# Tuning a minibinder against a ParB-like nuclease

The target is a ParB-like nuclease from Xanthomonadales, possibly a single domain of it. Its binding site consists mainly of helices and adjoining loops, where hydrophobic side chains mix with charged and polar ones.

Target sequence: MSTSHVRHPLLSVAPDKLRPTQMTVGKAEVADKRNLWRSLGKKKRKELIDAHWFPGVIGPKGKVYIVDHHHLGLALLEEGVKSVPVMVQRDFSWLEQDVFWRTMEFNRWAHPYDEQGNRTGYDTIPVSLAKLADDPYRTLAARVRVSGGYSKDATPYAEFLWADFYRQQLKLQVGKVGAKTLQQALLLAHSHQAGYLPGWTGSIE

Starting minibinder, 83 residues: MSVEEEAEEIAEEFEAEGYKVLAKLKTEEGYERSNWKEVTADEADKLEDEGKLNAFLIVRNGNLITYFKVDENGDLIAQQFPR

Structure prediction before any mutation:
Amino acid sequence: MSTSHVRHPLLSVAPDKLRPTQMTVGKAEVADKRNLWRSLGKKKRKELIDAHWFPGVIGPKGKVYIVDHHHLGLALLEEGVKSVPVMVQRDFSWLEQDVFWRTMEFNRWAHPYDEQGNRTGYDTIPVSLAKLADDPYRTLAARVRVSGGYSKDATPYAEFLWADFYRQQLKLQVGKVGAKTLQQALLLAHSHQAGYLPGWTGSIE
Amino acid sequence: MSVEEEAEEIAEEFEAEGYKVLAKLKTEEGYERSNWKEVTADEADKLEDEGKLNAFLIVRNGNLITYFKVDENGDLIAQQFPR
Repeated sequence: MSTSHVRHPLLSVAPDKLRPTQMTVGKAEVADKRNLWRSLGKKKRKELIDAHWFPGVIGPKGKVYIVDHHHLGLALLEEGVKSVPVMVQRDFSWLEQDVFWRTMEFNRWAHPYDEQGNRTGYDTIPVSLAKLADDPYRTLAARVRVSGGYSKDATPYAEFLWADFYRQQLKLQVGKVGAKTLQQALLLAHSHQAGYLPGWTGSIE
Repeated sequence: MSVEEEAEEIAEEFEAEGYKVLAKLKTEEGYERSNWKEVTADEADKLEDEGKLNAFLIVRNGNLITYFKVDENGDLIAQQFPR
């Protein structure tokens, strides 16, 4: 008997079983999220997890890939969280791996760019969140958004576009995002030069 | 009152259009207003490099823009709020 079934219930998945769809994070942003987590009591931690369902795709051999929340996912992995909710958007488990990645990128669910912002092959995307590399410009982009320099935007991987903008506009000393760099980045976020980026809120002048 | 709420109250005193930086040194106990000093962004980075910085704020138009603290390893951590 064919009973109509909801396409995708929430899955409970251990963070160490999540596969990324990008190569990098901002490691200082991950640290910022760990600090937030550590400041919360048990109730608030549950509320944070319940408010941040991981959008996922089932890939070859039934592996769970996440298409967003990589920084939170890595932070929770490092904090020893046992499971997170994944909302499965599509199931591509029957695809061969190369077809899977091309399909993912066509759907804007993969970002195969290294910590220098250069396009690489899909085989360089790590198989675990623990293997994500550090891009300090990605930290800067996140800190500017949290600081209100630009708005959160639904465009997939939008903050990587901001990271690339800052990579061209600034030179981070020793990969550090300090007060001067953040102040400059906030002013740049309000500049007309940033006007092509998703989440740009206009000039303040 | 939380550290964030105290910083928000401090920021309300600053009506400047530009981004202002306020620093709190490790030698100052507590987070009351008298422990925060307006500095340039360069001065805040110098204090951080010298190991003297405990925290800094960025404020604009009476609003707290962000709150940074120095953790036990000497690293700057941006204080984030749950959403």

All structures and binding outcomes here are computed predictions, not measurements. Each variant is made from the best design so far, the incumbent, and compared with it.

## p.Tyr19Lys

Q: Can you tell me whether p.Tyr19Lys improves or worsens predicted binding?

A: It worsens it greatly, so the starting design stays. In a binder loop, Tyr19 lies against the target's Leu186, Leu187 and His190, hydrogen-bonding to His190 and, through its backbone, to Gln183. The variant has no reliable placement, perhaps because a flexible, charged lysine cannot replace a ring against leucines.

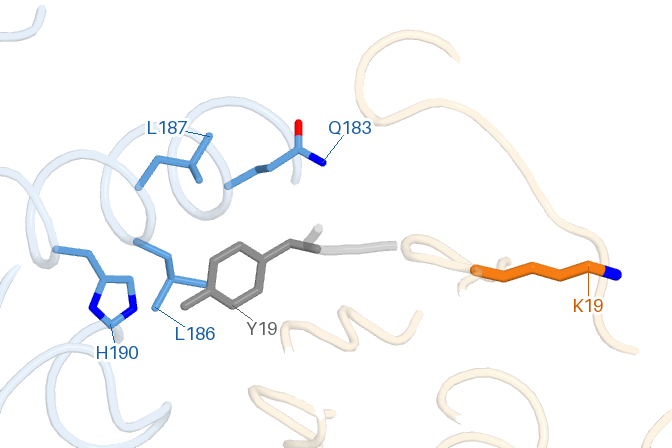
p.Tyr19Lys overlaid on the incumbent's pose, with the old side chain gray, the new one orange, and target Gln183, Leu186, Leu187 and His190 blue. In every panel, a dashed line is a polar contact in that particular model; some don't hold up in repeat predictions, and the text doesn't count them.

## p.Asp45Tyr

Q: What does p.Asp45Tyr do to the binder's predicted affinity?

A: It lowers it sharply, and Asp45 stays. From the binder's second helix, this aspartate hydrogen-bonds to the backbone of target Ala179 and Lys180. A small carboxylate suits the exposed amides where a helix begins. Tyrosine probably cannot imitate it, and no convincing complex emerges.

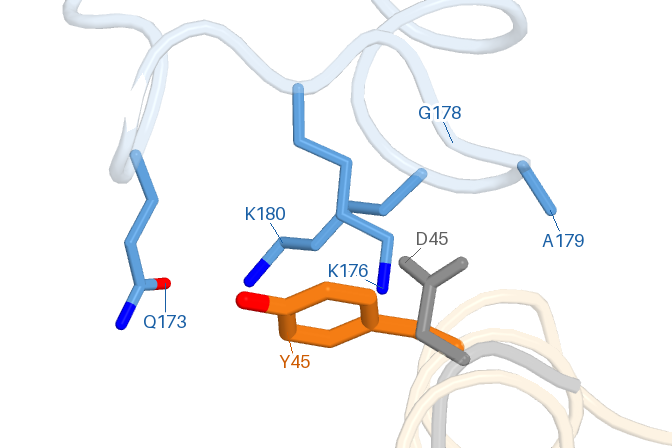
p.Asp45Tyr overlaid on the incumbent's pose, near target Gly178, Ala179 and Lys180.

## p.Ile58Phe

Q: What happens to binding in the p.Ile58Phe variant?

A: It is predicted to go down, so Ile58 remains. On the binder's second strand, isoleucine touches target Leu182 and Leu186. Phenylalanine keeps Leu182 but trades Leu186 for Ala179 and Gln183. Although binder Ala41 and Asp45 also gain contacts, the ring seems a poorer fit for the leucine pair.

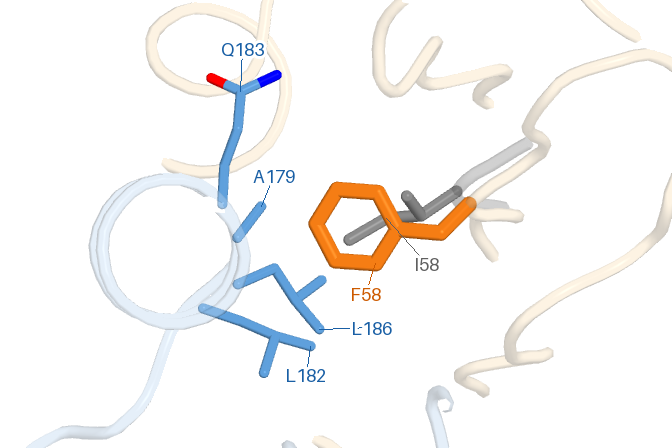
p.Ile58Phe with target Ala179, Leu182, Gln183 and Leu186.

## p.Glu48Ala and p.Ile58Val

Q: Can you tell me whether p.Glu48Ala with p.Ile58Val improves or worsens modelled binding?

A: The pair worsens it severely and is dropped. Alanine cannot form the salt bridge from Glu48, in the binder's second helix, to target Lys176, while valine offers less surface to target Leu182 and Leu186. Either could explain why the variant docks unreliably.

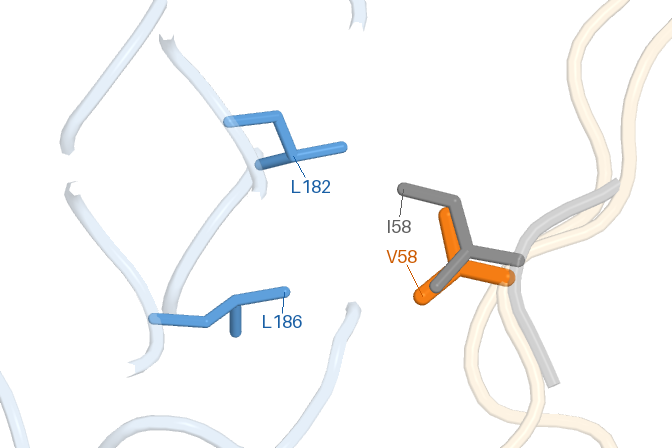
p.Ile58Val with target Leu182 and Leu186.

## p.Asp45Ala

Q: What does p.Asp45Ala do to computed affinity?

A: It lowers it steeply, and the incumbent stands. Alanine's side chain cannot hydrogen-bond to the backbone of target Ala179 and Lys180, and the binder's placement becomes uncertain. With both small and large replacements failing, the missing carboxylate is a likelier cause than crowding alone.

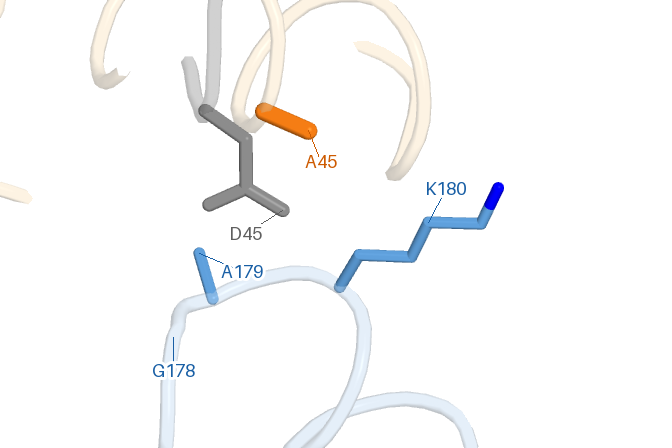
p.Asp45Ala with target Gly178, Ala179 and Lys180.

## p.Glu48Asp and p.Phe81Glu

Q: What happens to binding in the variant with p.Glu48Asp and p.Phe81Glu?

A: It is predicted to go up, and both substitutions carry forward. The shorter Asp48 keeps the salt bridge to target Lys176. In a binder loop, Phe81 only grazes target Leu36, and Glu81 only grazes Val146. Elsewhere, binder Asp45 meets target Gly178, binder Ile65 meets target Leu186, and the backbone of binder Gly74 hydrogen-bonds to Lys176. The binder may sit more snugly, but neither substitution can be credited alone.

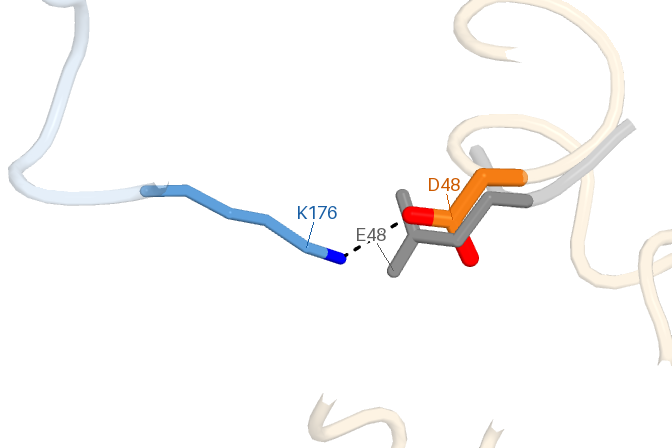
p.Glu48Asp with target Lys176.

## p.Phe56Gln

Q: Can you tell me whether p.Phe56Gln improves or worsens predicted binding?

A: It worsens it greatly, so Phe56 is kept. This ring on the binder's second strand rests on target Ala179. Polar glutamine presumably covers that methyl group poorly, and the variant yields no trustworthy complex.

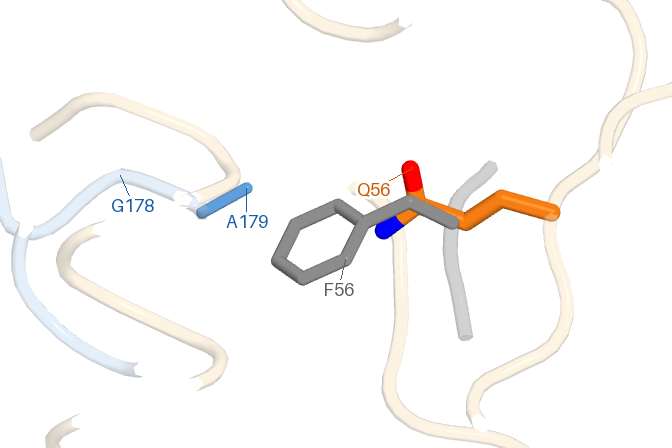
p.Phe56Gln overlaid on the incumbent's pose, near target Gly178 and Ala179.

## p.Ala41Lys and p.Ile77Val

Q: What do p.Ala41Lys and p.Ile77Val do to expected affinity?

A: They lower it sharply, and neither is kept. Ala41, in the binder's second helix, nestles against target Ala179 and Lys180; Ile77, on its fourth strand, touches target Asn35. Lysine may bring unwelcome bulk and positive charge beside Lys180, but valine could also contribute to the uncertain docking.

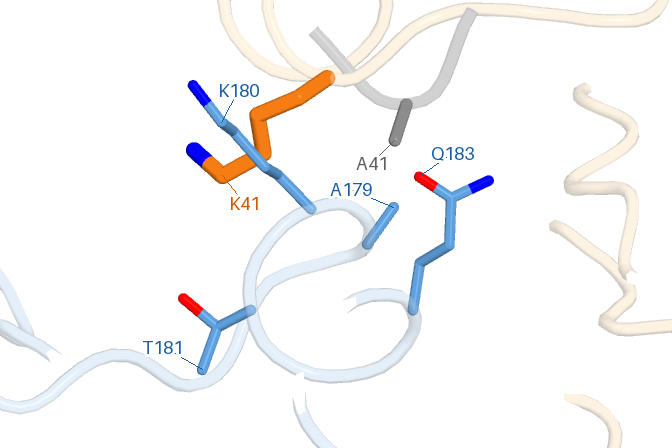
p.Ala41Lys overlaid on the incumbent's pose, near target Ala179, Lys180, Thr181 and Gln183.

## p.Ala41Leu and p.Ile58Leu

Q: What happens to binding with p.Ala41Leu and p.Ile58Leu?

A: It is predicted to fall a long way, leaving the incumbent in place. Both positions stay hydrophobic, yet no dependable arrangement appears. Binder Leu41 may crowd target Ala179 and Lys180, or Leu58's different branching may suit the target's leucines less well.

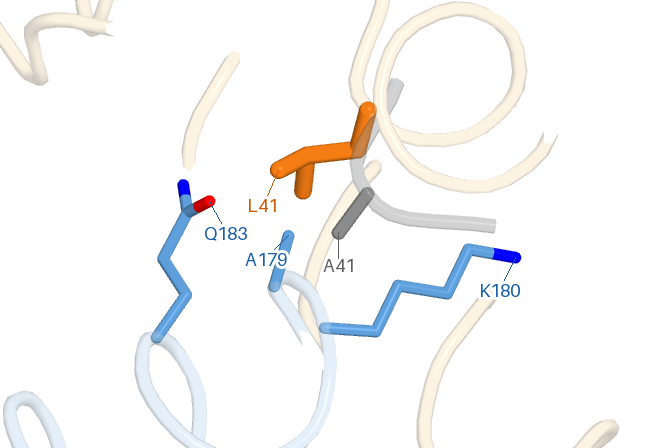
p.Ala41Leu with target Ala179, Lys180 and Gln183.

## p.Ala78Gln

Q: Can you tell me whether p.Ala78Gln improves or worsens modelled binding?

A: It improves it, giving a new incumbent. On the binder's fourth strand, Ala78 only brushes target Asp32. Gln78 makes a backbone hydrogen bond to Asp32, lies against target Arg143 and Val146, and hydrogen-bonds to Ser147 and the Arg143 backbone. Its length and amide tip probably reach partners that alanine cannot.

Binder Thr66 also gains a hydrogen bond to Ser147, and binder Ile77 touches target Ala31. The gains apparently outweigh the lost packing of binder Tyr19 and Thr66 against target His190 and Leu182, respectively.

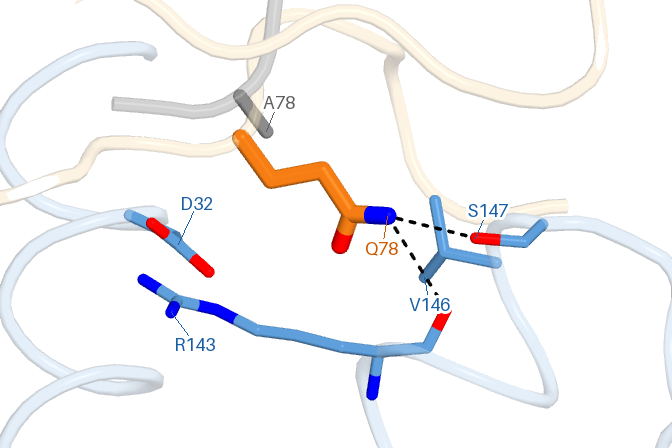
p.Ala78Gln with target Asp32, Arg143, Val146 and Ser147.

## p.Asn54Asp

Q: What does p.Asn54Asp do to predicted affinity?

A: It raises it, and Asp54 joins the incumbent. Neither residue at this position on the binder's second strand touches the target consistently, so the contacts do not explain the gain.

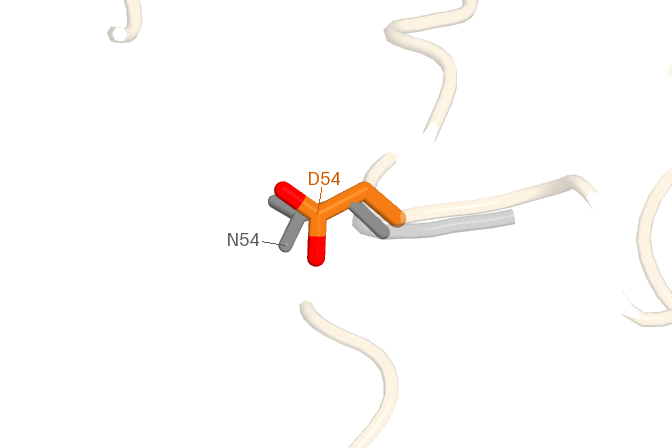
p.Asn54Asp, with no target residue close enough to draw.

## p.Ala41Val and p.Gln78Phe

Q: What happens to binding with p.Ala41Val and p.Gln78Phe?

A: It is expected to drop steeply, and both are discarded. Valine adds bulk beside target Ala179 and Lys180, while phenylalanine lacks the amide that bonds to target Arg143 and Ser147. The variant cannot be placed reliably, and this pair alone does not separate the causes.

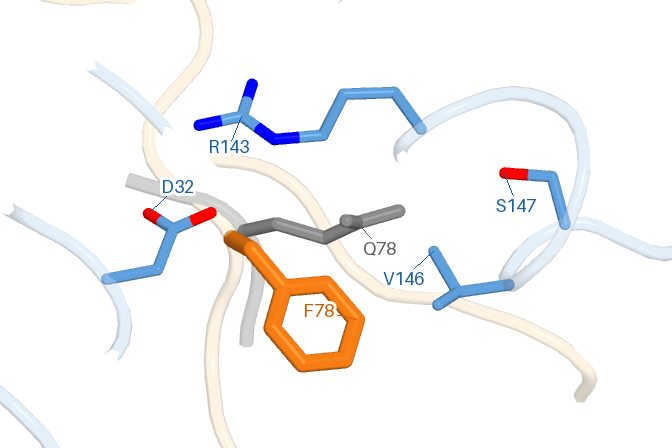
p.Gln78Phe with target Asp32, Arg143, Val146 and Ser147.

## p.Ala41Leu and p.Phe56Gly

Q: Can you tell me whether p.Ala41Leu with p.Phe56Gly improves or worsens computed binding?

A: The pair worsens it severely, so the incumbent holds. Both original residues touch target Ala179, and without them no credible complex forms. Leucine may crowd that spot, while glycine removes its aromatic cover and may loosen the binder's strand.

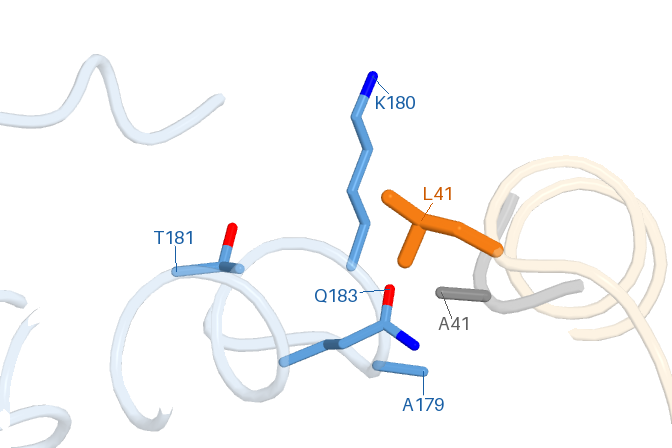
p.Ala41Leu overlaid on the incumbent's pose, near target Ala179, Lys180, Thr181 and Gln183.

## p.Asp48Phe and p.Gln78Pro

Q: What do p.Asp48Phe and p.Gln78Pro do to predicted affinity?

A: They lower it, and neither carries forward. Phe48 loses the salt bridge to target Lys176 and finds no lasting partner. Pro78 touches target Asp32 but makes none of glutamine's hydrogen bonds. Binder Ile77 also loses target Ala31 and Asn35, and binder Glu81 loses Leu36. Proline may distort the strand, though either substitution could account for the decline.

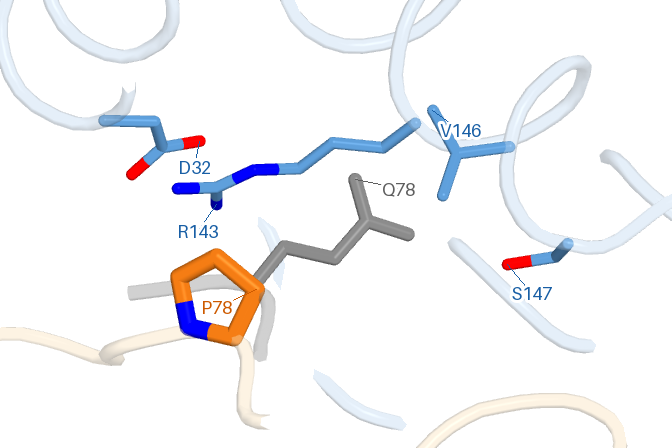
p.Gln78Pro with target Asp32, Arg143, Val146 and Ser147.

## p.Ala41Val

Q: What happens to binding in the p.Ala41Val variant?

A: It is predicted to go down sharply, and Ala41 stays. Alanine fits against target Ala179 and Lys180, whereas valine leaves the docking unresolved. Space there is probably tight, consistent with every variant that enlarges this residue. Valine alone is enough for a large loss, so the separate effect of p.Gln78Phe remains unknown.

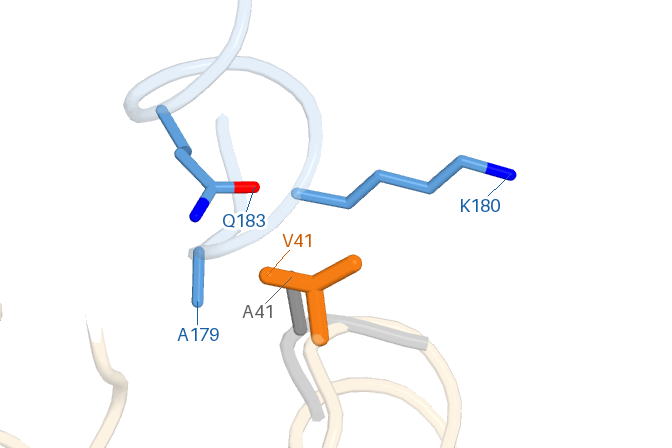
p.Ala41Val with target Ala179, Lys180 and Gln183.

## The design with p.Glu48Asp, p.Asn54Asp, p.Ala78Gln and p.Phe81Glu

The best design carries these four substitutions. Its interface is modelled with confidence, and its predicted binding is far better than the starting design's.

Final sequence: MSVEEEAEEIAEEFEAEGYKVLAKLKTEEGYERSNWKEVTADEADKLDDEGKLDAFLIVRNGNLITYFKVDENGDLIQQQEPR

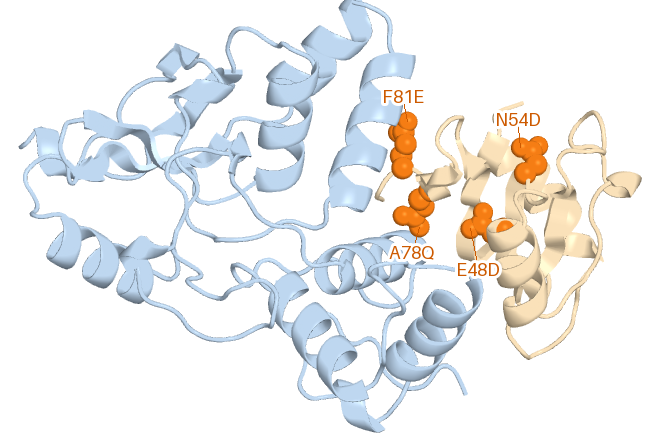
The final complex, with the target pale blue, the binder pale orange and side chains that differ from the start as orange spheres.

## What this target wants from a binder

The predictions favor a close fit around target Ala179 and Lys180: a small alanine at binder position 41, an aspartate at 45 to bond with the backbone, and a phenylalanine at 56 as cover. Further along that target helix, they favor the binder's aromatic Tyr19 and branched Ile58 against the leucines.

They also favor an acidic residue at binder position 48 facing target Lys176, and a glutamine at 78 reaching target Arg143 and Ser147. Binder Asp54 helps without an evident contact, while Glu81 is supported only together with Asp48.

The predictions argue against enlarging binder positions 41 or 58, removing the carboxylate at 45, or replacing the rings at 19 and 56 with flexible polar chains. Losing the acid at 48 and putting proline at 78 also look unfavorable, though both are seen only in paired substitutions.